The target is a CSD domain-containing protein from Flavobacteriia, possibly just one domain of it: MLQNTIFVKKLLGIELGVPKREKEEIDTIMTGFISFFDTSKGFGFIMDEGGEKIFVHQSNITGEPLERSKVQFEKEKEPKGWVAFRVKII

The starting design is an 88-residue minibinder: MERLIRLAEAAIEYFEYPVDPERYVGDRIRIFRDVLRELNEAIEEMRDRDPEMRRRLLRARRRLLRAYRRFLREVAERRRREARAANQ

A model of the two together, with the target as the first chain:
């Protein structure tokens, strides 16, 4: 039964496709402000409370990212820096 | 024109920011193209109007081009490493 075999493979693929990111959850909640953002280009930077500049992409922001807006966010370690995600305007 | 200088400087930081070069590759290329176009238009507009601003815009363009070439080089290098790993 060829269709049954294909159907089973699709179901297994879906189950195996579940993201394995639970170990990578970042528990640190940060605050800072948007030091630069361009809505037409879709990127910007956050200045955290420690004075560190952190890259942020529009896709990771909830709300309107205006300059000087205070934000709450999480950050993800990259090999040479940080990327902000789950950014909320507060 | 000050806003455009700030935009160009932010784009340079975006290319130089130490993040996986494959992350947002298409977005970075689009941003480069759009900012370069705006810079070229402003440079031409300032030719006979504001030589100091034109000079600042030319510097920003030069820095942007350098940053973009470095970004492309890093993307190419990473892809070569991945290709070698896949062949092992």
């Amino acid at each position: 039964m060829l269709q049954n075999t294909i159907f089973v493979k699709k179901l297994l693929g879906i189950e195996l496709g579940v993201p394995k990111r639970e170990k990578e959850e970042i528990d640190t909640i940060m605050t800072g402000f948007i030091s630069f953002f361009d809505t037409s280009k879709g990127f910007g930077f956050i200045m955290d409370e420690g004075g560190e500049k952190i890259f942020v992409h529009q896709s990771n922001i909830t709300g309107e990212p205006l300059e000087r807006s205070k934000v709450q966010f999480e950050k993800e370690k990259e090999p040479k820096g940080w990327v902000a995600f789950r950014v909320k305007i507060i | 024109m000050e806003r455009l200088i700030r935009l160009a400087e932010a784009a340079i930081e975006y290319f130089e920011y130490p993040v996986d070069p494959e992350r947002y590759v298409g977005d970075r290329i689009r941003i480069f193209r759009d900012v370069l176009r705006e810079l070229n238009e402003a440079i031409e507009e300032m030719r006979d109007r504001d030589p100091e601003m034109r000079r600042r815009l030319l510097r920003a363009r030069r820095r942007l081009l350098r940053a973009y070439r470095r970004f492309l080089r890093e993307v190419a290098e990473r892809r070569r490493r991945e290709a070698r790993a896949a062949n092992q």

The target site lies mostly on strands, where aromatic Phe36, Phe43, Phe45, Phe55, His57 and Trp82 sit among charged residues such as Asp38, Lys53 and Glu78. Loops add Lys41, Glu67 and Lys80. All structures and outcomes here come from a computer model's assessment of the interface, not from measurement. Mutated residues always belong to the binder.

The starting design has no reliable modelled pose. What do R30K and V35A, both in helix 2, do to it?

Prediction: The candidate ranks lower. It also lacks a reliable pose, so contacts offer no explanation.

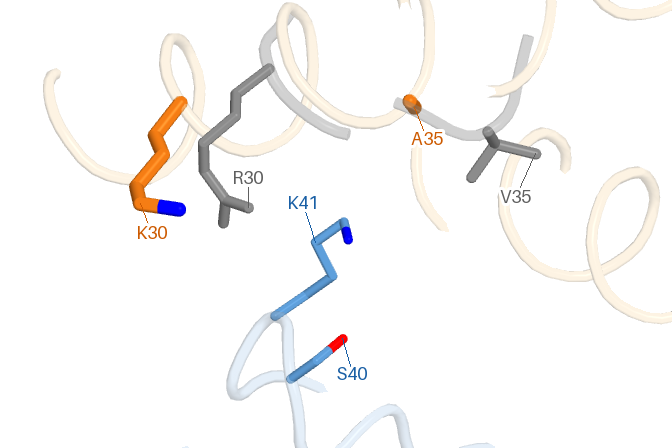
R30K and V35A near target Ser40 and Lys41, with old side chains gray, new ones orange and target residues blue. Here and below, any dashes link polar atoms that lie close in one sampled model; the text goes by what most predictions agree on, which may be fewer bonds.

How does the starting design respond to Y17F in a loop and I31L in helix 2, where neither original residue has a dependable contact?

Prediction: Computed binding goes down. The pose stays uncertain, and the two mutations cannot be judged separately.

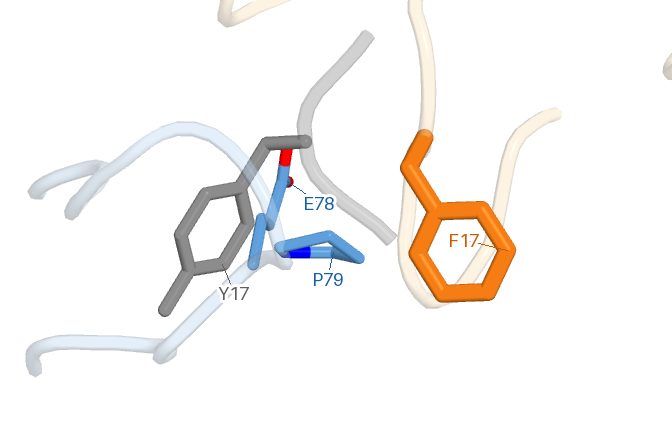
Y17F near target Glu78 and Pro79, with the old binder laid onto the new pose.

Arg30 and Asp34 in helix 2 have no established partners either. What if R30Q and D34Q remove their charges?

Prediction: Predicted binding is weaker, again without a trustworthy pose to interpret. The starting design stays.

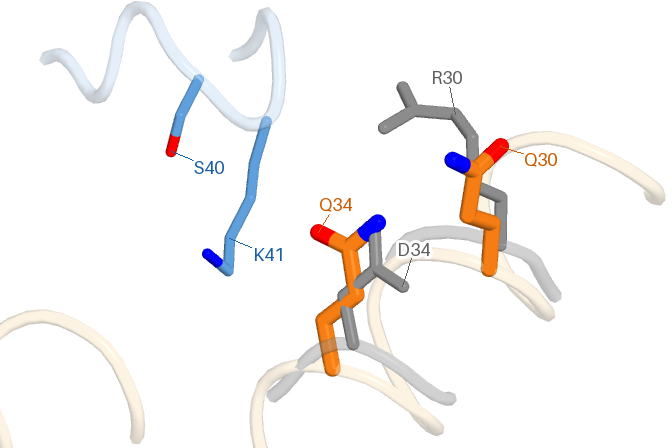
R30Q and D34Q near target Ser40 and Lys41.

What comes of A11L, which enlarges a helix 1 residue with no established contact?

Prediction: Predicted affinity rises, making this the best design so far. A credible pose appears, with Leu11 against target Phe43. The added hydrophobic surface probably helps the helix settle on that ring.

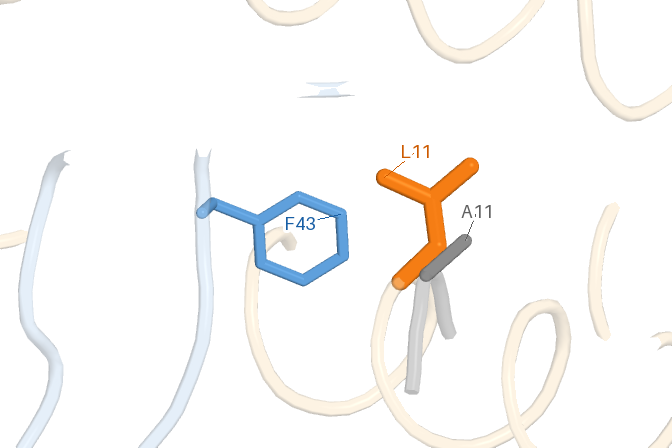
A11L beside target Phe43.

Leu7 in helix 1 now rests against target Phe36, Asp38, Lys41 and Phe43. What is the effect of L7G?

Prediction: Computed binding drops sharply, and the pose becomes unreliable. Glycine has no side chain to cover the rings and may also loosen the helix.

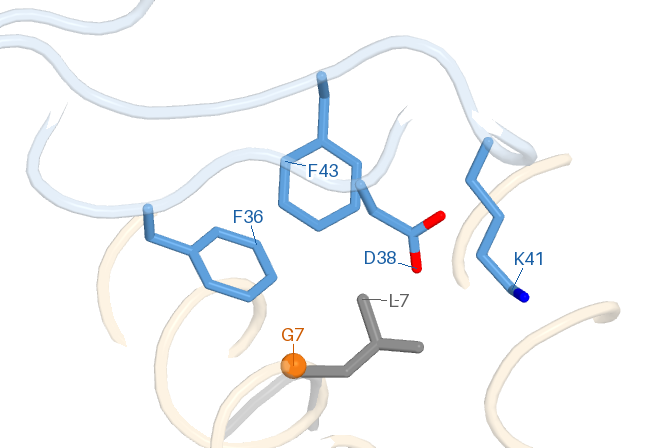
L7G with target Phe36, Asp38, Lys41 and Phe43.

Pro21, in a loop, makes no consistent contact with the target. How does P21L fare?

Prediction: It is superior by the score and is kept. Leu21 has no consistent contact either, while binder Arg81 comes near the like-charged target Lys80. These contacts do not explain the gain, though replacing proline might let the loop adjust.

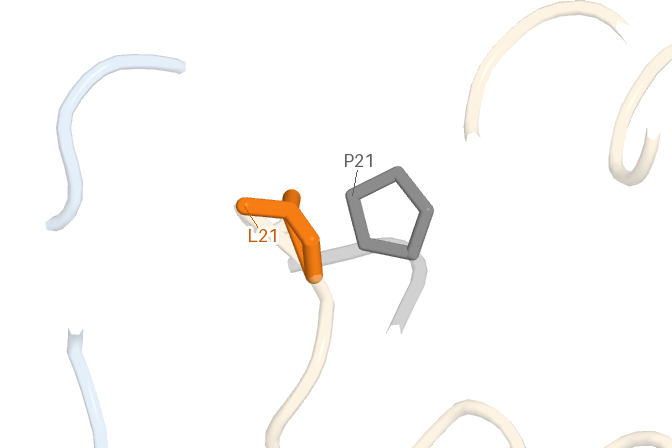
Close-up of P21L, with no target residue near enough to draw.

Asp27 in helix 2 only grazes target His57. What follows from D27H?

Prediction: Predicted binding is stronger, and the mutation is carried forward. His27 lies against His57 and hydrogen-bonds to the backbone of target Lys41, probably helping to secure helix 2. Elsewhere, binder Arg23 gains a salt bridge to target Glu76, while Leu11 eases off Phe43.

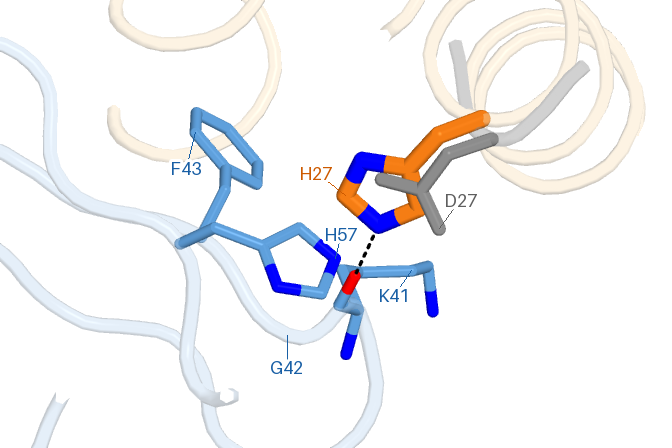
D27H with target Lys41, Gly42, Phe43 and His57.

The loop residue Tyr17 contacts target Phe45, Ile54, Phe55 and Trp82, hydrogen-bonding to the backbones of the last two. What does Y17Q do?

Prediction: The candidate ranks far lower, with no dependable pose. Glutamine can form hydrogen bonds, but presumably cannot replace a broad ring among these hydrophobic residues.

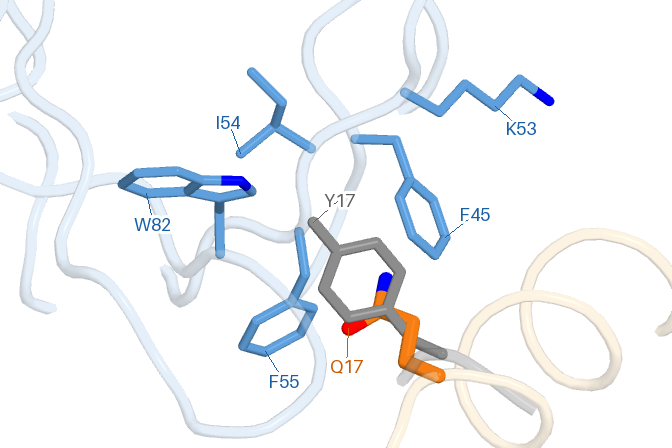
Y17Q laid onto the earlier pose, with target Phe45, Ile54, Phe55 and Trp82.

In helix 2, His27 engages target Lys41 and His57, and Ile31 leans on Lys41 and Phe43. What happens with H27D and I31V together?

Prediction: Predicted affinity falls. Val31 keeps both partners and binder Val35 reaches Lys41, but Asp27 loses the backbone hydrogen bond and scarcely meets His57. That fits the earlier gain from histidine, although the smaller valine may contribute.

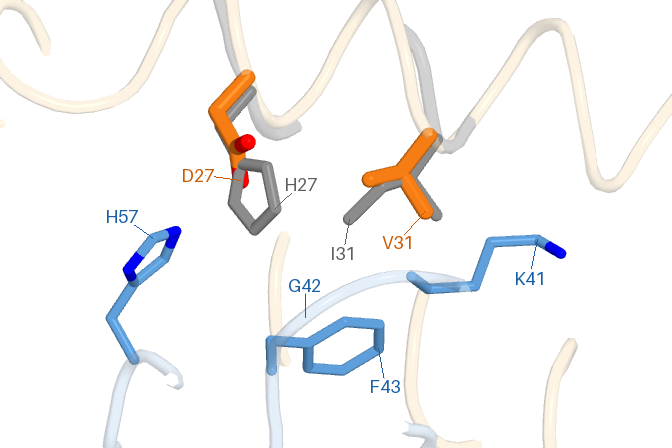
H27D and I31V with target Lys41, Phe43 and His57.

Tyr17 still lies among target Phe45, Ile54, Phe55 and Trp82. How does Y17N compare?

Prediction: Computed binding goes down steeply. Asn17 merely brushes target Lys80, and binder Arg23 loses its bridge to Glu76. Asparagine seems too small and polar to fill the tyrosine's place.

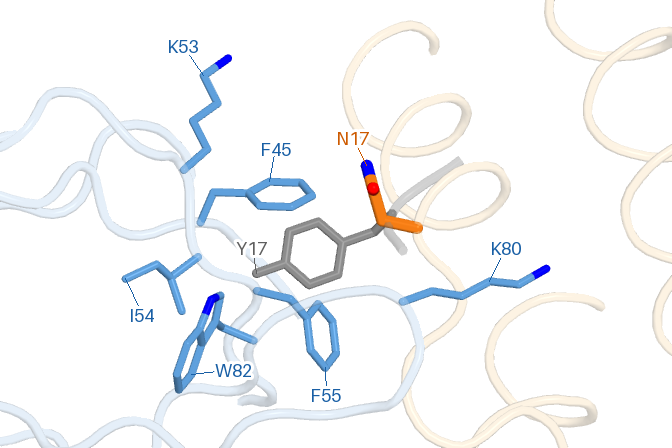
Y17N with target Phe45, Phe55, Lys80 and Trp82.

Leu11 in helix 1 now makes only glancing contact with target Phe43. What results from L11F?

Prediction: The candidate is far inferior by the score and has no reliable pose. Leucine outperforms both alanine and phenylalanine here, suggesting room for only a medium-sized side chain.

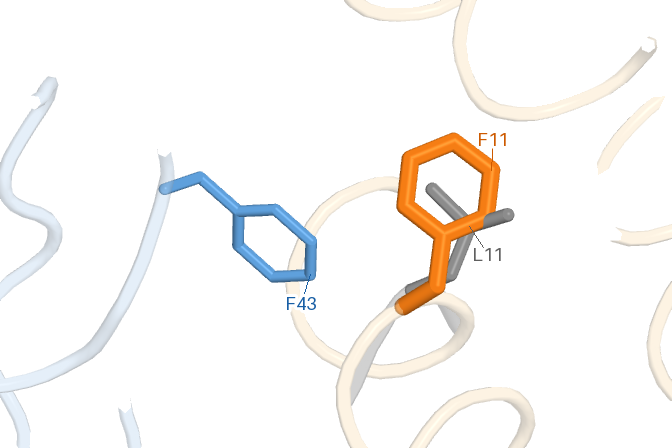
L11F beside target Phe43.

Glu13 in helix 1 touches target Phe45 and forms a salt bridge with Lys53. What does the charge reversal E13R bring?

Prediction: Predicted binding is weaker. Arg13 still touches Phe45 but places a positive charge near Lys53, a likely source of repulsion. The bridge from binder Arg23 to target Glu76 also disappears.

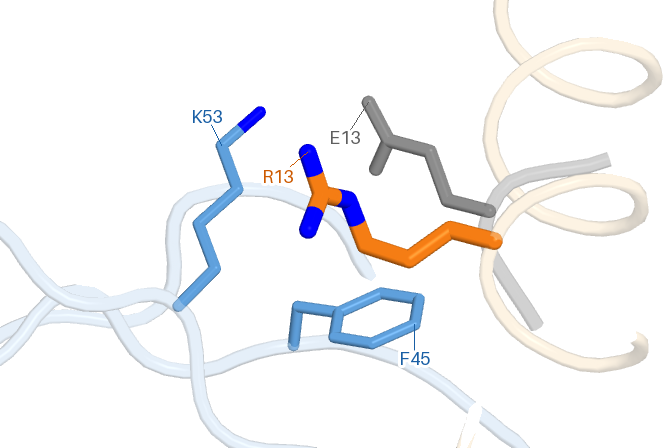
E13R with target Phe45 and Lys53.

What if L7D puts an acid where Leu7 meets target Phe36, Asp38, Lys41 and Phe43?

Prediction: Predicted affinity plunges, and the model cannot place the binder with confidence. A carboxylate is probably a poor match for two phenyl rings and the nearby Asp38, even with Lys41 at hand.

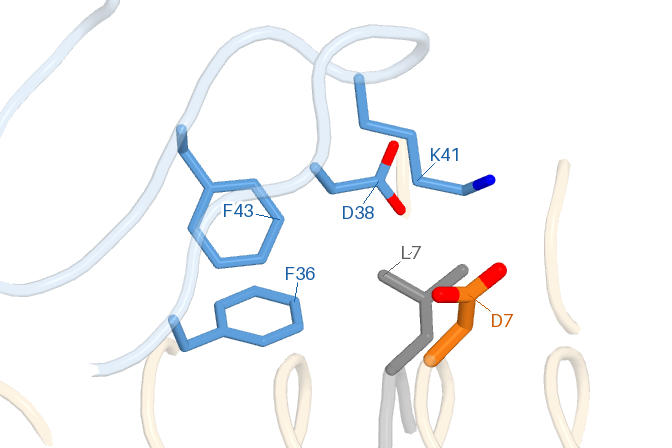
L7D with target Phe36, Asp38, Lys41 and Phe43.

His27 contacts target His57 and the Lys41 backbone. How does the larger ring of H27Y fare?

Prediction: It ranks much lower. Tyr27 keeps those contacts and adds hydrogen bonds to target His57 and the Gly42 backbone, so its own contacts do not explain the loss. Binder Tyr24 leaves His57, hinting that the bulkier ring disturbs its neighbours.

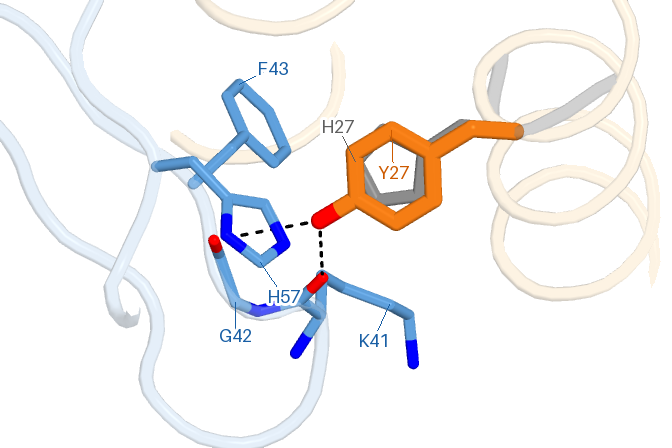
H27Y with target Lys41, Gly42 and His57, with the old binder laid onto the new pose.

Ile31 sits against target Lys41 and Phe43. What is the result of I31W?

Prediction: Predicted binding is far weaker, and no convincing pose remains. Tryptophan may be too bulky to fit between helix 2 and the target.

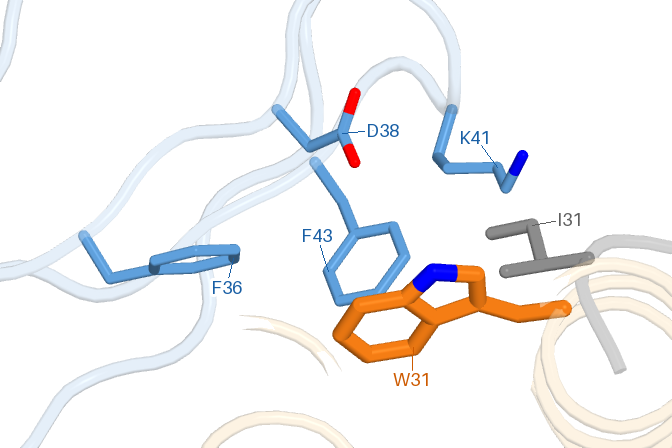
I31W with target Phe36, Asp38, Lys41 and Phe43.

L7A puts a small, helix-friendly residue in place of the leucine covering target Phe36, Asp38, Lys41 and Phe43. What happens?

Prediction: Computed binding falls a long way, and the pose is again uncertain. With glycine and aspartate faring similarly, the likeliest common cause is the loss of leucine's hydrophobic bulk.

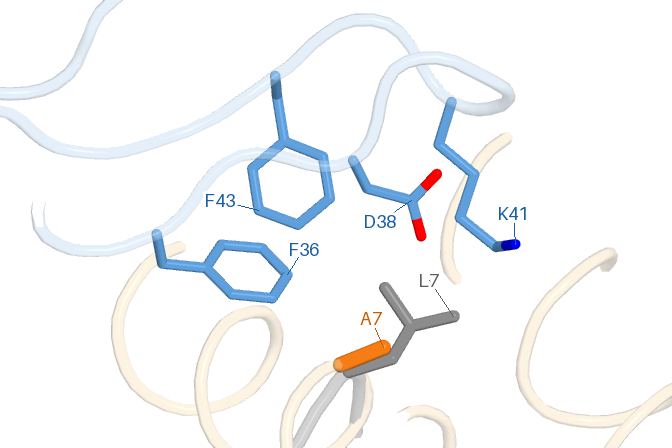
L7A with target Phe36, Asp38, Lys41 and Phe43.

Phe15 in helix 1 has no regular target contact, and the loop residue Asp20 touches target Pro79. What do F15L and D20G do together?

Prediction: Predicted affinity rises, and both are kept. Leu15 has no regular contact, Gly20 just skims target Glu78, and binder His27 stops packing against His57. The contacts leave the gain unexplained; losing an acid near Glu78 might help, but neither mutation is tested alone.

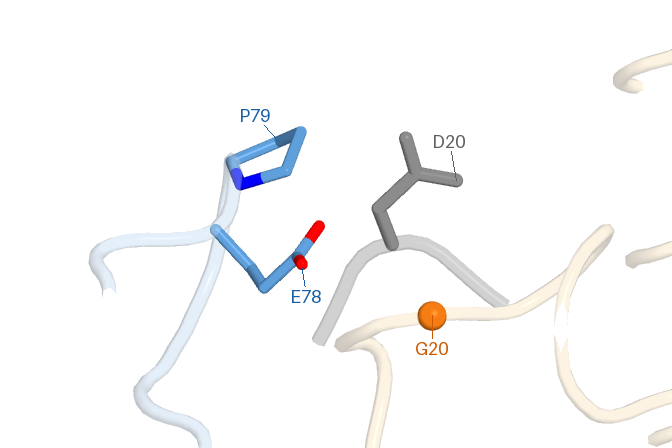
D20G with target Glu78 and Pro79.

Tyr17 now contacts target Phe45, Phe55 and Trp82, hydrogen-bonding to the Trp82 backbone, while Arg69 in helix 3 has no steady partner. How do Y17R and R69F perform?

Prediction: The pair is inferior by the score. Arg17 touches Phe45 and Lys53 and bonds to the Lys53 backbone, while Phe69 finds no partner. Binder Tyr24 reaches target Val83 and His27 regains His57. Losing the tyrosine's contacts with Phe55 and Trp82 is the probable cost, though R69F may matter too.

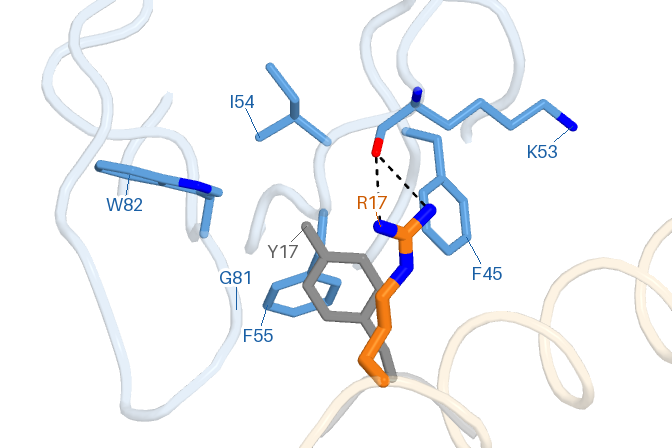
Y17R with target Phe45, Lys53, Phe55 and Trp82.

Glu13 touches target Phe45 and pairs with Lys53, while Arg23 in helix 2 forms salt bridges with target Glu76 and Glu78. What follows from E13Q and R23F?

Prediction: Computed binding goes up, and both are kept. Gln13 lies against Phe45 and Lys53, hydrogen-bonding to the lysine, and Phe23 meets target His57. Binder Tyr24 shifts from His57 to Val83, and Pro18 gains a backbone hydrogen bond with target Gly81. Better packing may outweigh the lost salt bridges, but the credit cannot be divided.

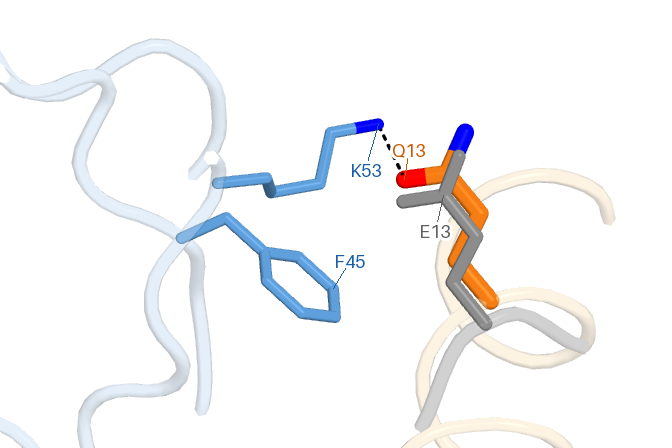
E13Q with target Phe45 and Lys53.

That candidate is the best overall. With A11L, E13Q, F15L, D20G, P21L, R23F and D27H, it ranks far above the start and has a confidently modelled interface.

Its sequence is: MERLIRLAEALIQYLEYPVGLEFYVGHRIRIFRDVLRELNEAIEEMRDRDPEMRRRLLRARRRLLRAYRRFLREVAERRRREARAANQ

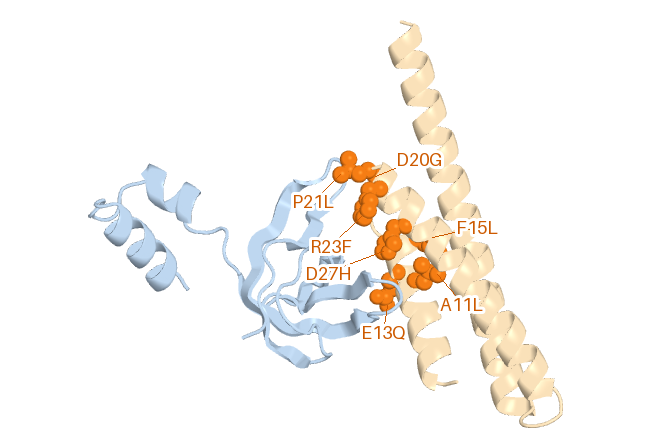
The final complex, with the target pale blue, the binder pale orange and side chains that differ from the start as orange spheres.

For this target, the predictions favor a binder that covers the exposed aromatic rings with well-fitted side chains. Binder Leu7 over target Phe36 and Phe43 and binder Tyr17 among Phe45, Phe55 and Trp82 appear central, with the tyrosine also bonding to the target backbone. Binder Ala10, Tyr14, Tyr24 and Ile31 extend that cover. Leucine is favored at position 11, and histidine at 27, where it reaches target His57 and the Lys41 backbone. The best design also has a neutral hydrogen-bonding residue at 13, an aromatic one at 23, and salt bridges from binder Arg6 and Glu38 to target Glu67 and Lys41, respectively, though none of these is tested alone.

The predictions disfavor small or acidic residues at 7, non-aromatic polar replacements at 17, a positive charge at 13 beside target Lys53, and larger rings at 11, 27 or 31, even when they add hydrogen bonds.